# Comparing nanobody variants against a DUF2147 protein

The target is a DUF2147 domain-containing protein from Hyphomicrobiales: MRVASATLVAVGILSSGGAWASPEKMTGTWSRGDGLAAVRINKCGAAICAVNTWVKDPSNGEKVGDRLVMNVSPKEDGKLSGTAFDPQRNLTYRIDISVADQSMKTRGCVLGGLLCKSVGWTKQ

The starting binder is a nanobody (VHH): QGQLVESGGGLVQPGGSLRLSCADAGDIFSDSLLAWYRQAPGKERELVARISAERITDYADFVKGRFTISRDNAKSTLYLQMNSLKPEDTAMYYCARYELGMNPTESYEYWGQGTRVTVSA

Predicted complex (target, then binder):
């Protein structure tokens, strides 16, 4: 009686690194496109934090030291997407980010995506 | 800076139609969420319809396909086409504009003075 040995070959999926939008590209100091604020962005644990380093007019509610905590991951469209938490206001909103070496665009949305704002940033 | 101005209200018979307009004098609504609200005598203001900058629309259940919200960003004008009007549609109609600040957790709302719609019994 012949016993057929079937060898199962496990096919490992090897992923070569692609040109993904990377959260590390967000690190640095960024000027907001309206010229009225700047932030420093660094990793903060598993998140990405932005901290205001300069604000032209702090009497309008935005202050140096204001913090935004972002939890974002790469998406298939080459953007970073996820949530942003504003601890000053105890509010969480959806955020999409396109980041390149010297420029960044952020789009924050509330009301289930019905009300959004896009902001351009330039690296200092 | 610019203020919302409604027009197009008036007296109409049941089953009739009206087109409401809301213009901002010299301003552009390109990133704004725009809405129509109404307030009947003795009632609270209620949402009729809203339209996003990407033209995603949302209607109150009572509209039931009778009204159509639209926007013309080139003319900075919001519209409400109202068909098959009923006496219960009698109200003051307001347009509203919602904008986010550069910090998206800051929001601003702006209201017009309203235009009266009367659907006579």
């Amino acid at each position: 009686m012949r016993v057929a040995s079937a060898t199962l070959v496990a096919v490992g999926i090897l992923s070569s690194g692609g040109a993904w939008a990377s959260p590390e590209k967000m690190t640095g100091t960024w000027s907001r496109g309206d010229g009225l604020a700047a932030v420093r962005i660094n990793k903060c644990g598993a998140a990405i934090c932005a901290v205001n380093t300069w604000v032209k007019d702090p009497s309008n509610g935005e202050k140096v030291g204001d913090r935004l905590v972002m939890n974002v991951s790469p998406k298939e469209d080459g953007k970073l997407s996820g949530t942003a938490f504003d601890p000053q206001r105890n509010l969480t909103y959806r955020i999409d980010i396109s980041v390149a070496d010297q420029s960044m665009k952020t789009r924050g949305c509330v009301l289930g995506g019905l009300l959004c704002k896009s902001v351009g940033w330039t690296k200092q | 800076q610019g203020q919302l101005v409604e027009s197009g209200g008036g007296l109409v018979q049941p089953g009739g139609s009206l087109r409401l307009s809301c213009a901002d004098a010299g301003d552009i609504f390109s990133d704004s969420l725009l809405a129509w609200y109404r307030q009947a005598p003795g009632k609270e203001r209620e949402l009729v319809a809203r339209i996003s900058a990407e033209r995603i629309t949302d209607y109150a259940d009572f509209v039931k396909g009778r009204f159509t919200i639209s926007r013309d960003n080139a003319k900075s004008t919001l519209y409400l086409q109202m068909n098959s009007l009923k006496p219960e549609d009698t109200a003051m109609y307001y347009c509203a504009r919602y904008e986010l600040g550069m910090n998206p957790t800051e929001s601003y709302e702006y209201w017009g003075q309203g235009t009266r719609v009367t659907v006579s019994a």

The site lies mostly on the target's strands. In the starting design, binder L33 in CDR1 rests against target L114 and L115, and binder S52 in CDR2 also meets L114. From CDR3, binder L100, M102, N103 and P104 cover a surface that mixes the target's hydrophobic V110, L115, C116, V119 and Y93 with its positively charged R32, R89 and K117.

Numbering is sequential along each chain and follows no antibody scheme. All substitutions are in the binder, and each candidate is built on the running best and compared with it. Every structure and outcome here is computed, and none has been confirmed by experiment.

## 1. D31->W and E99->Y

Two acidic residues become large aromatics. Beforehand, D31 in CDR1 only grazes target L115 and C116, and E99 in CDR3 just reaches L115.

The candidate is predicted to bind far worse than the starting design, which remains the running best. It cannot be placed reliably on the target. Added bulk or lost charge could be responsible, at either position.

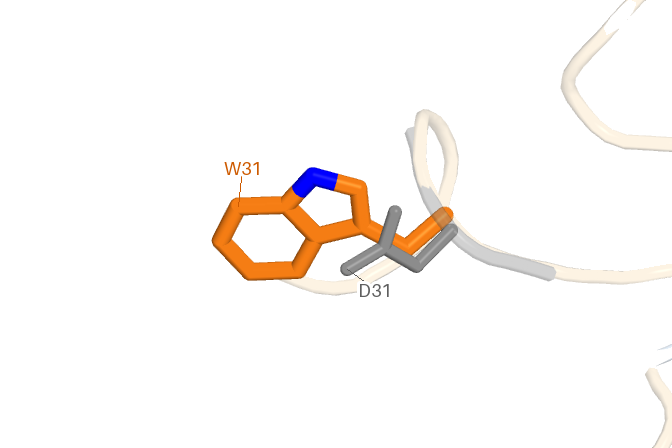
D31->W with the variant laid onto the earlier design's pose, the old side chain gray and the new one orange; target residues, blue in close-ups, are too distant to be drawn here. Each close-up shows one of several predicted models, with close polar atoms joined by dashes; only those that persist from model to model count as bonds in the text.

## 2. D31->E and E106->D

One acidic side chain lengthens by a carbon and another shortens. D31 brushes target L115 and C116, while E106 in CDR3 has no lasting contact with the target.

This pair is predicted to bind better and becomes the running best. E31 forms a salt bridge with target K117, and D106 forms one with target R89. Binder T105 also gains a hydrogen bond and packing with R89. The new lengths probably position the charges better, though neither substitution can be credited alone.

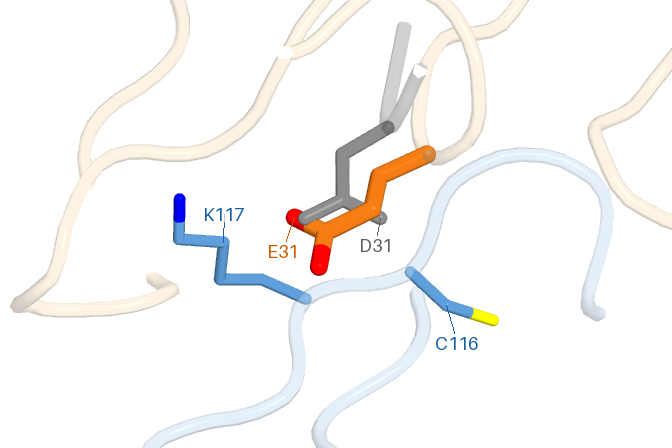
D31->E beside target C116 and K117.

## 3. S30->G

S30 in CDR1, which makes no consistent target contact, loses its side chain.

The result is predicted to bind better, so G30 joins E31 and D106 in the running best. Glycine makes no consistent contact either, but its neighbour E31 switches its salt bridge from target K117 to R107, lies against K117, and hydrogen-bonds to the backbone of target S118. Glycine allows backbone angles that other residues resist, which may let the loop present E31 more favorably.

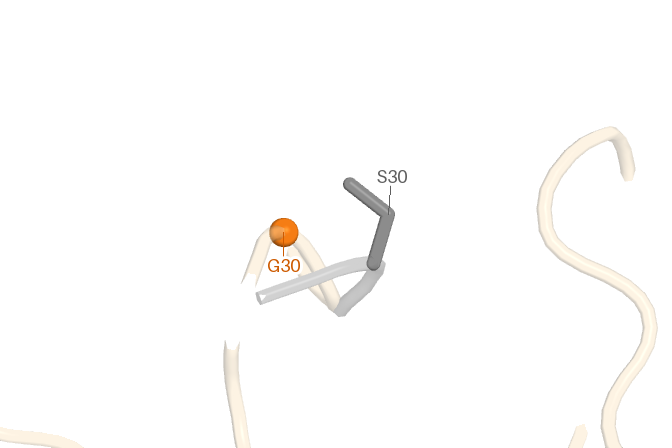
S30->G, with no target residue near enough to be drawn.

## 4. E31->K and E99->D

Position 31 reverses its charge and position 99 shortens. E31 pairs with target R107, lies along C116, K117 and S118, and hydrogen-bonds to both the side chain and backbone of S118. E99 grazes target L115.

Predicted binding is worse, and the running best stands. K31 and D99 only brush target L115. Binder L33 loses its contact with target L114, and binder T105 lets go of target R89. Lysine is plausibly repelled by the target's R107 and K117, although D99 may share the cost.

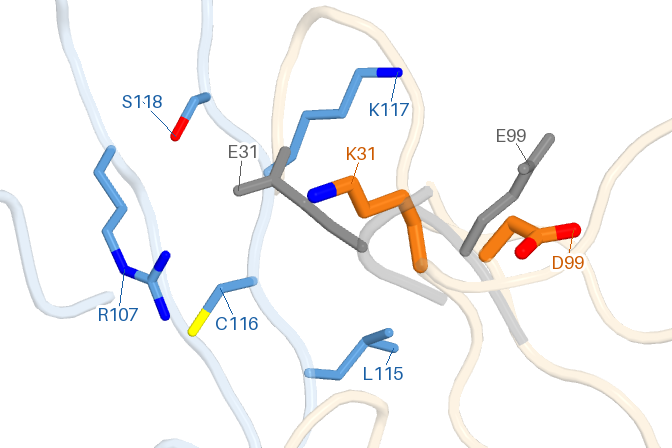
E31->K and E99->D with target R107, L115, C116, K117 and S118.

## 5. E31->N and P104->L

A neutral amide replaces E31, the partner of target R107 and S118. In CDR3, leucine replaces P104, which sits against target Y93.

This candidate is predicted to bind far worse and is set aside. The nanobody shifts on the target, and N31 keeps only a faint contact with target C116. L104 reaches target Y93, K117 and V119, so a residue can gain partners while the whole design suffers. Losing the salt bridge, proline's rigidity or both may explain the drop.

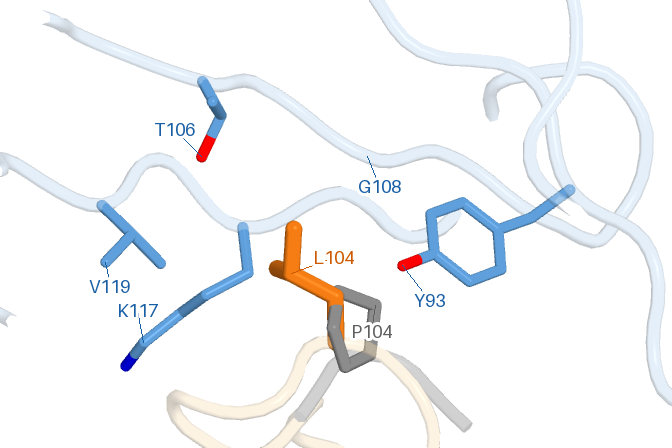
P104->L among target Y93, T106, G108, K117 and V119.

## 6. E31->Y and G101->Q

Both positions grow. E31 holds its salt bridge and hydrogen bonds with target R107 and S118, while G101 in CDR3 lightly touches target K117.

The prediction is for far worse binding, and neither substitution is kept. No dependable arrangement of the complex emerges. Tyrosine cannot supply glutamate's charge, and glutamine may not fit a turn shaped around glycine.

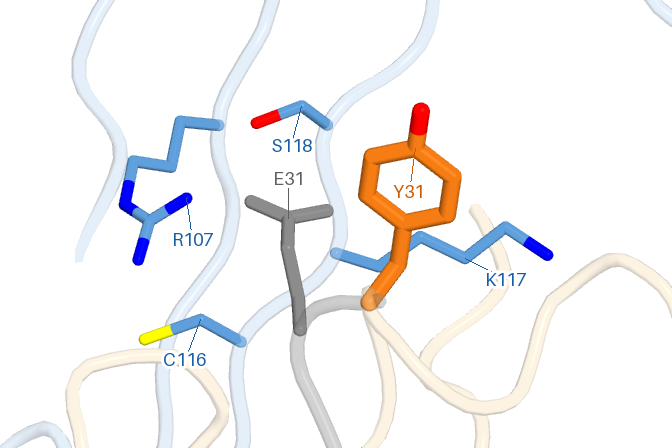
E31->Y near target R107, C116, K117 and S118.

## 7. E31->M and P104->E

Methionine replaces the glutamate facing target R107, and glutamate replaces the proline resting on target Y93.

Together they are predicted to bind far worse, leaving the running best unchanged. The binder's placement is too uncertain to assign contacts. Its net charge is the same as before, which suggests that an acid in CDR3 at position 104 cannot stand in for one at position 31, or that the proline is itself needed.

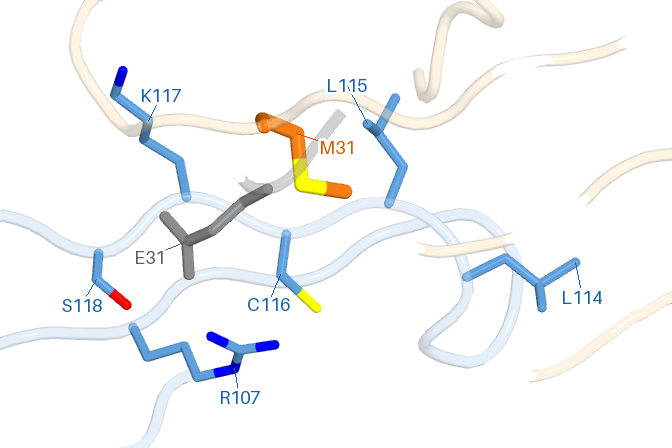
E31->M, with the variant laid onto the earlier design's pose, beside target R107 and L114 through S118.

## 8. Y98->L and T105->D

Both substitutions fall in CDR3. Y98 leans on target L115. T105 hydrogen-bonds to target D86 and R89 and also nestles against L91 and Y93.

Binding is predicted to be far worse, so the pair is dropped. The complex has no reliable geometry. Aspartate would put a negative charge beside target D86, a likely repulsion, while leucine may cover target L115 less well than an aromatic ring does.

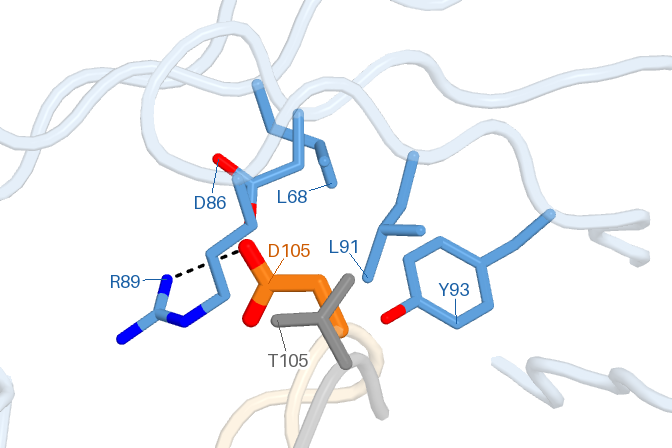
T105->D with target L68, D86, R89, L91 and Y93.

## 9. L100->Y and T105->H

Two rings enter CDR3. L100 fits against target V110, L115, C116 and K117, and T105 makes its hydrogen bonds to target D86 and R89.

This variant is predicted to bind far worse than the running best and is not carried forward. Its position on the target is unresolved. Both new side chains are larger than those they replace, so crowding at either site is a reasonable guess.

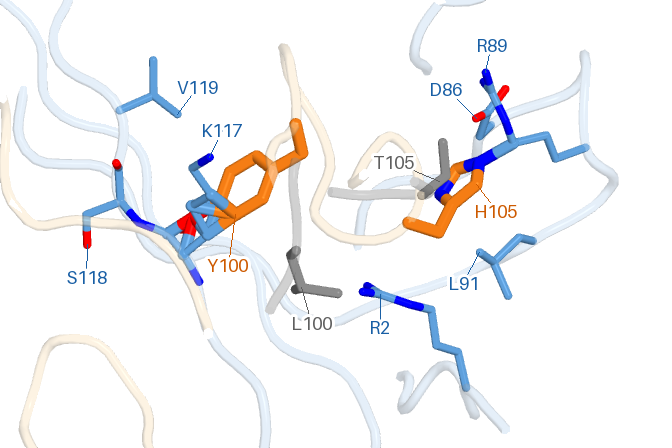
T105->H and L100->Y with target residues including D86, R89, L91, K117 and V119.

## 10. Y98->V and T105->I

Branched hydrophobic residues replace Y98, which contacts target L115, and T105, which sits among target D86, R89, L91 and Y93.

The running best stays, as this combination is predicted to bind far worse. The nanobody moves, V98 hardly reaches target L115, and I105 retains only target Y93. Isoleucine lacks threonine's hydroxyl, so lost hydrogen bonds may add to the thinner packing at position 98.

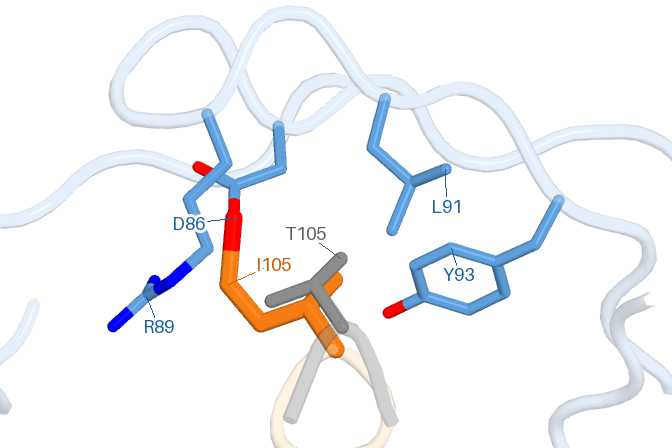
T105->I beside target D86, R89, L91 and Y93.

## 11. Y98->V

Here valine alone replaces the tyrosine lying against target L115, and binder T105 is left in place.

The single substitution is predicted to bind worse and is not kept. V98 again only skims target L115, suggesting that the tyrosine's reach matters. The loss is smaller than in candidate 10, which implies that T105->I does additional harm there.

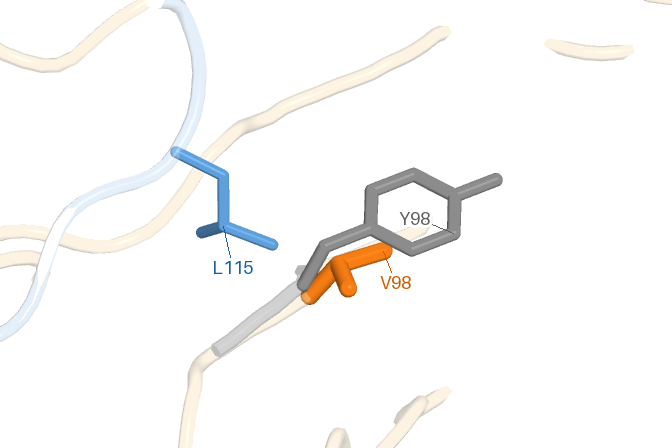
Y98->V next to target L115.

## 12. T105->S and D106->I

T105, hydrogen-bonded to target D86 and R89 and touching L91 and Y93, loses a methyl group. D106, salt-bridged to target R89, becomes hydrophobic.

The candidate is predicted to bind better, and both substitutions enter the running best. S105 keeps the hydrogen bond and packing with target D86 only, while I106 settles against target N60, E62 and R89. Charged side chains have carbon segments that an isoleucine can cover, and that packing may outweigh the lost salt bridge. The separate contributions of the two substitutions are unknown.

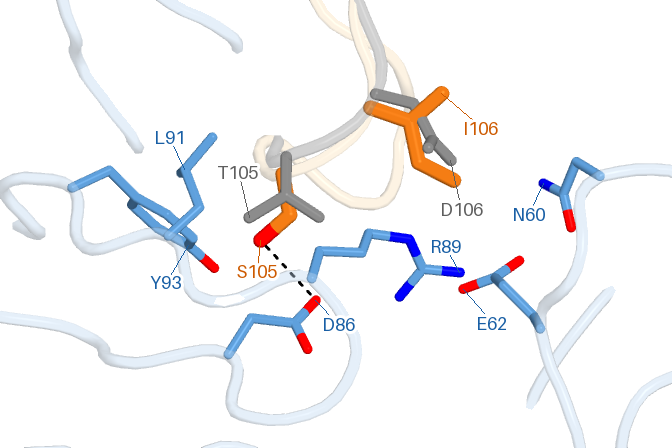
T105->S and D106->I with target N60, E62, D86, R89, L91 and Y93.

## 13. S52->T and G101->V

Both positions gain a branch close to the backbone. S52 in CDR2 rests on target L114, and G101 grazes target K117.

Far worse binding is predicted, and the running best holds. T52 still meets target L114, but V101 has no stable contact. Elsewhere, binder E31, I56 and M102 lose their packing with target C116, L114 and D34, respectively. Losses across all three CDRs suggest that the loops sit differently, perhaps because valine cannot adopt glycine's backbone shape, though T52 may contribute.

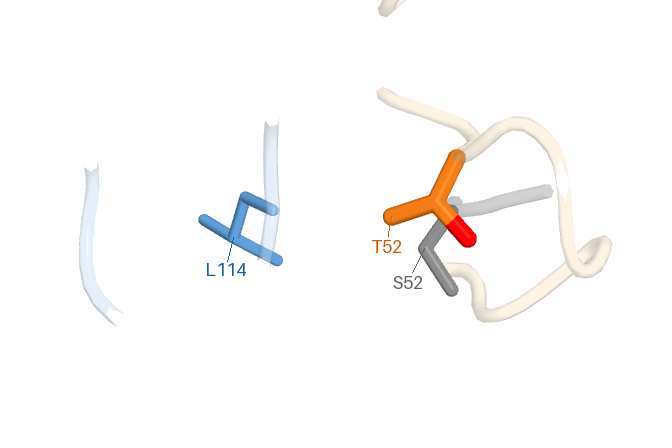
S52->T beside target L114.

## 14. L100->I and Y108->L

L100, seated on target V110, L115, C116 and K117, becomes its isomer. Farther along CDR3, leucine replaces Y108, which only brushes target N60.

This pair is predicted to bind far worse and is discarded. No trustworthy placement is found. Isoleucine's earlier branch may fit the hydrophobic patch poorly, or Y108 may help support the loop.

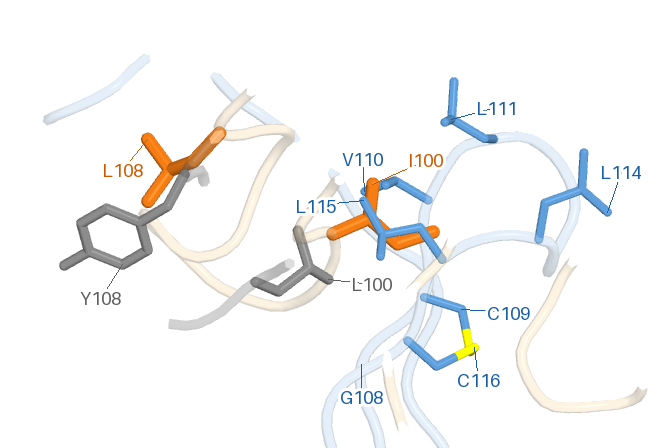
L100->I and Y108->L, with the variant laid onto the earlier design's pose, near target G108 through L111 and L114 through C116.

## 15. E99->I

Isoleucine replaces E99, whose only contact is a slight one with target L115.

The candidate is predicted to bind far worse, so the running best keeps E99. The binder cannot be positioned with confidence, and the old contacts do not explain the loss. E99 may help maintain the shape of CDR3 or complement the site's positive charge. The substitutions at this position could therefore also account for some of the losses in candidates 1 and 4.

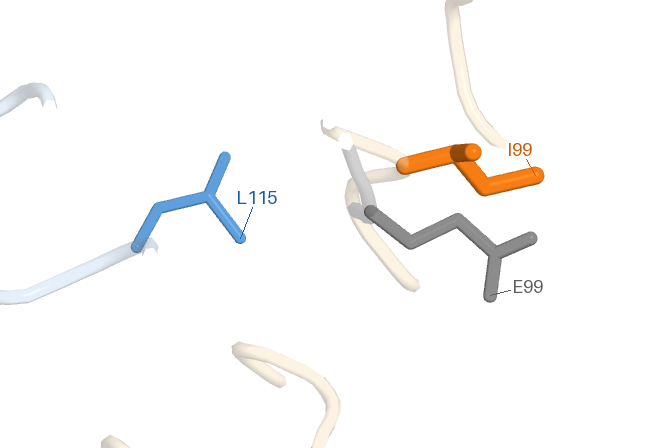
E99->I, with the variant laid onto the earlier design's pose, beside target L115.

## The overall best

Candidate 12 ranks highest, with this sequence: QGQLVESGGGLVQPGGSLRLSCADAGDIFGESLLAWYRQAPGKERELVARISAERITDYADFVKGRFTISRDNAKSTLYLQMNSLKPEDTAMYYCARYELGMNPSISYEYWGQGTRVTVSA

Relative to the start, it carries S30->G, D31->E, T105->S and E106->I. It is predicted to bind far better than the starting design, and its interface is modelled with confidence.

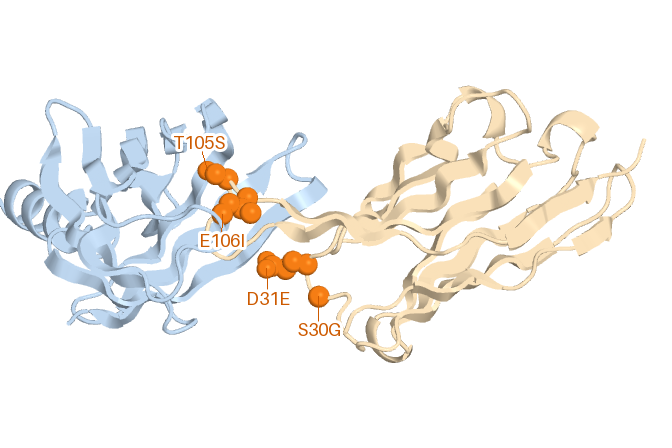
The whole final complex, with the target pale blue, the binder pale orange and the side chains that differ from the start as orange spheres.

## What this target wants from a binder

The predictions favor hydrophobic packing flanked by well-placed polar groups. Binder L33 and L100 cover the target patch formed by V110, L114, L115 and C116, while binder R50, S52 and I56 gather around target L114. Binder M102 extends the interface to target R32, D34 and V119, and binder P104 to target Y93 and G108. Most of these positions are never varied alone, so their roles rest mainly on the modelled structure.

In CDR1, the favored arrangement is glycine at 30 followed by glutamate at 31, which reaches target S118 and, along with binder E54, pairs with target R107. In CDR3, it is a small hydroxyl-bearing residue at 105 for target D86, best as serine combined with isoleucine at 106 against target N60, E62 and R89.

The clearest things to avoid are valine at 98 and isoleucine at 99, each of which lowers predicted binding by itself. On the less direct evidence of paired substitutions, the predictions also disfavor removing the acid at 31, replacing L100 or P104, adding a side chain at G101, and giving up the hydroxyl at 105.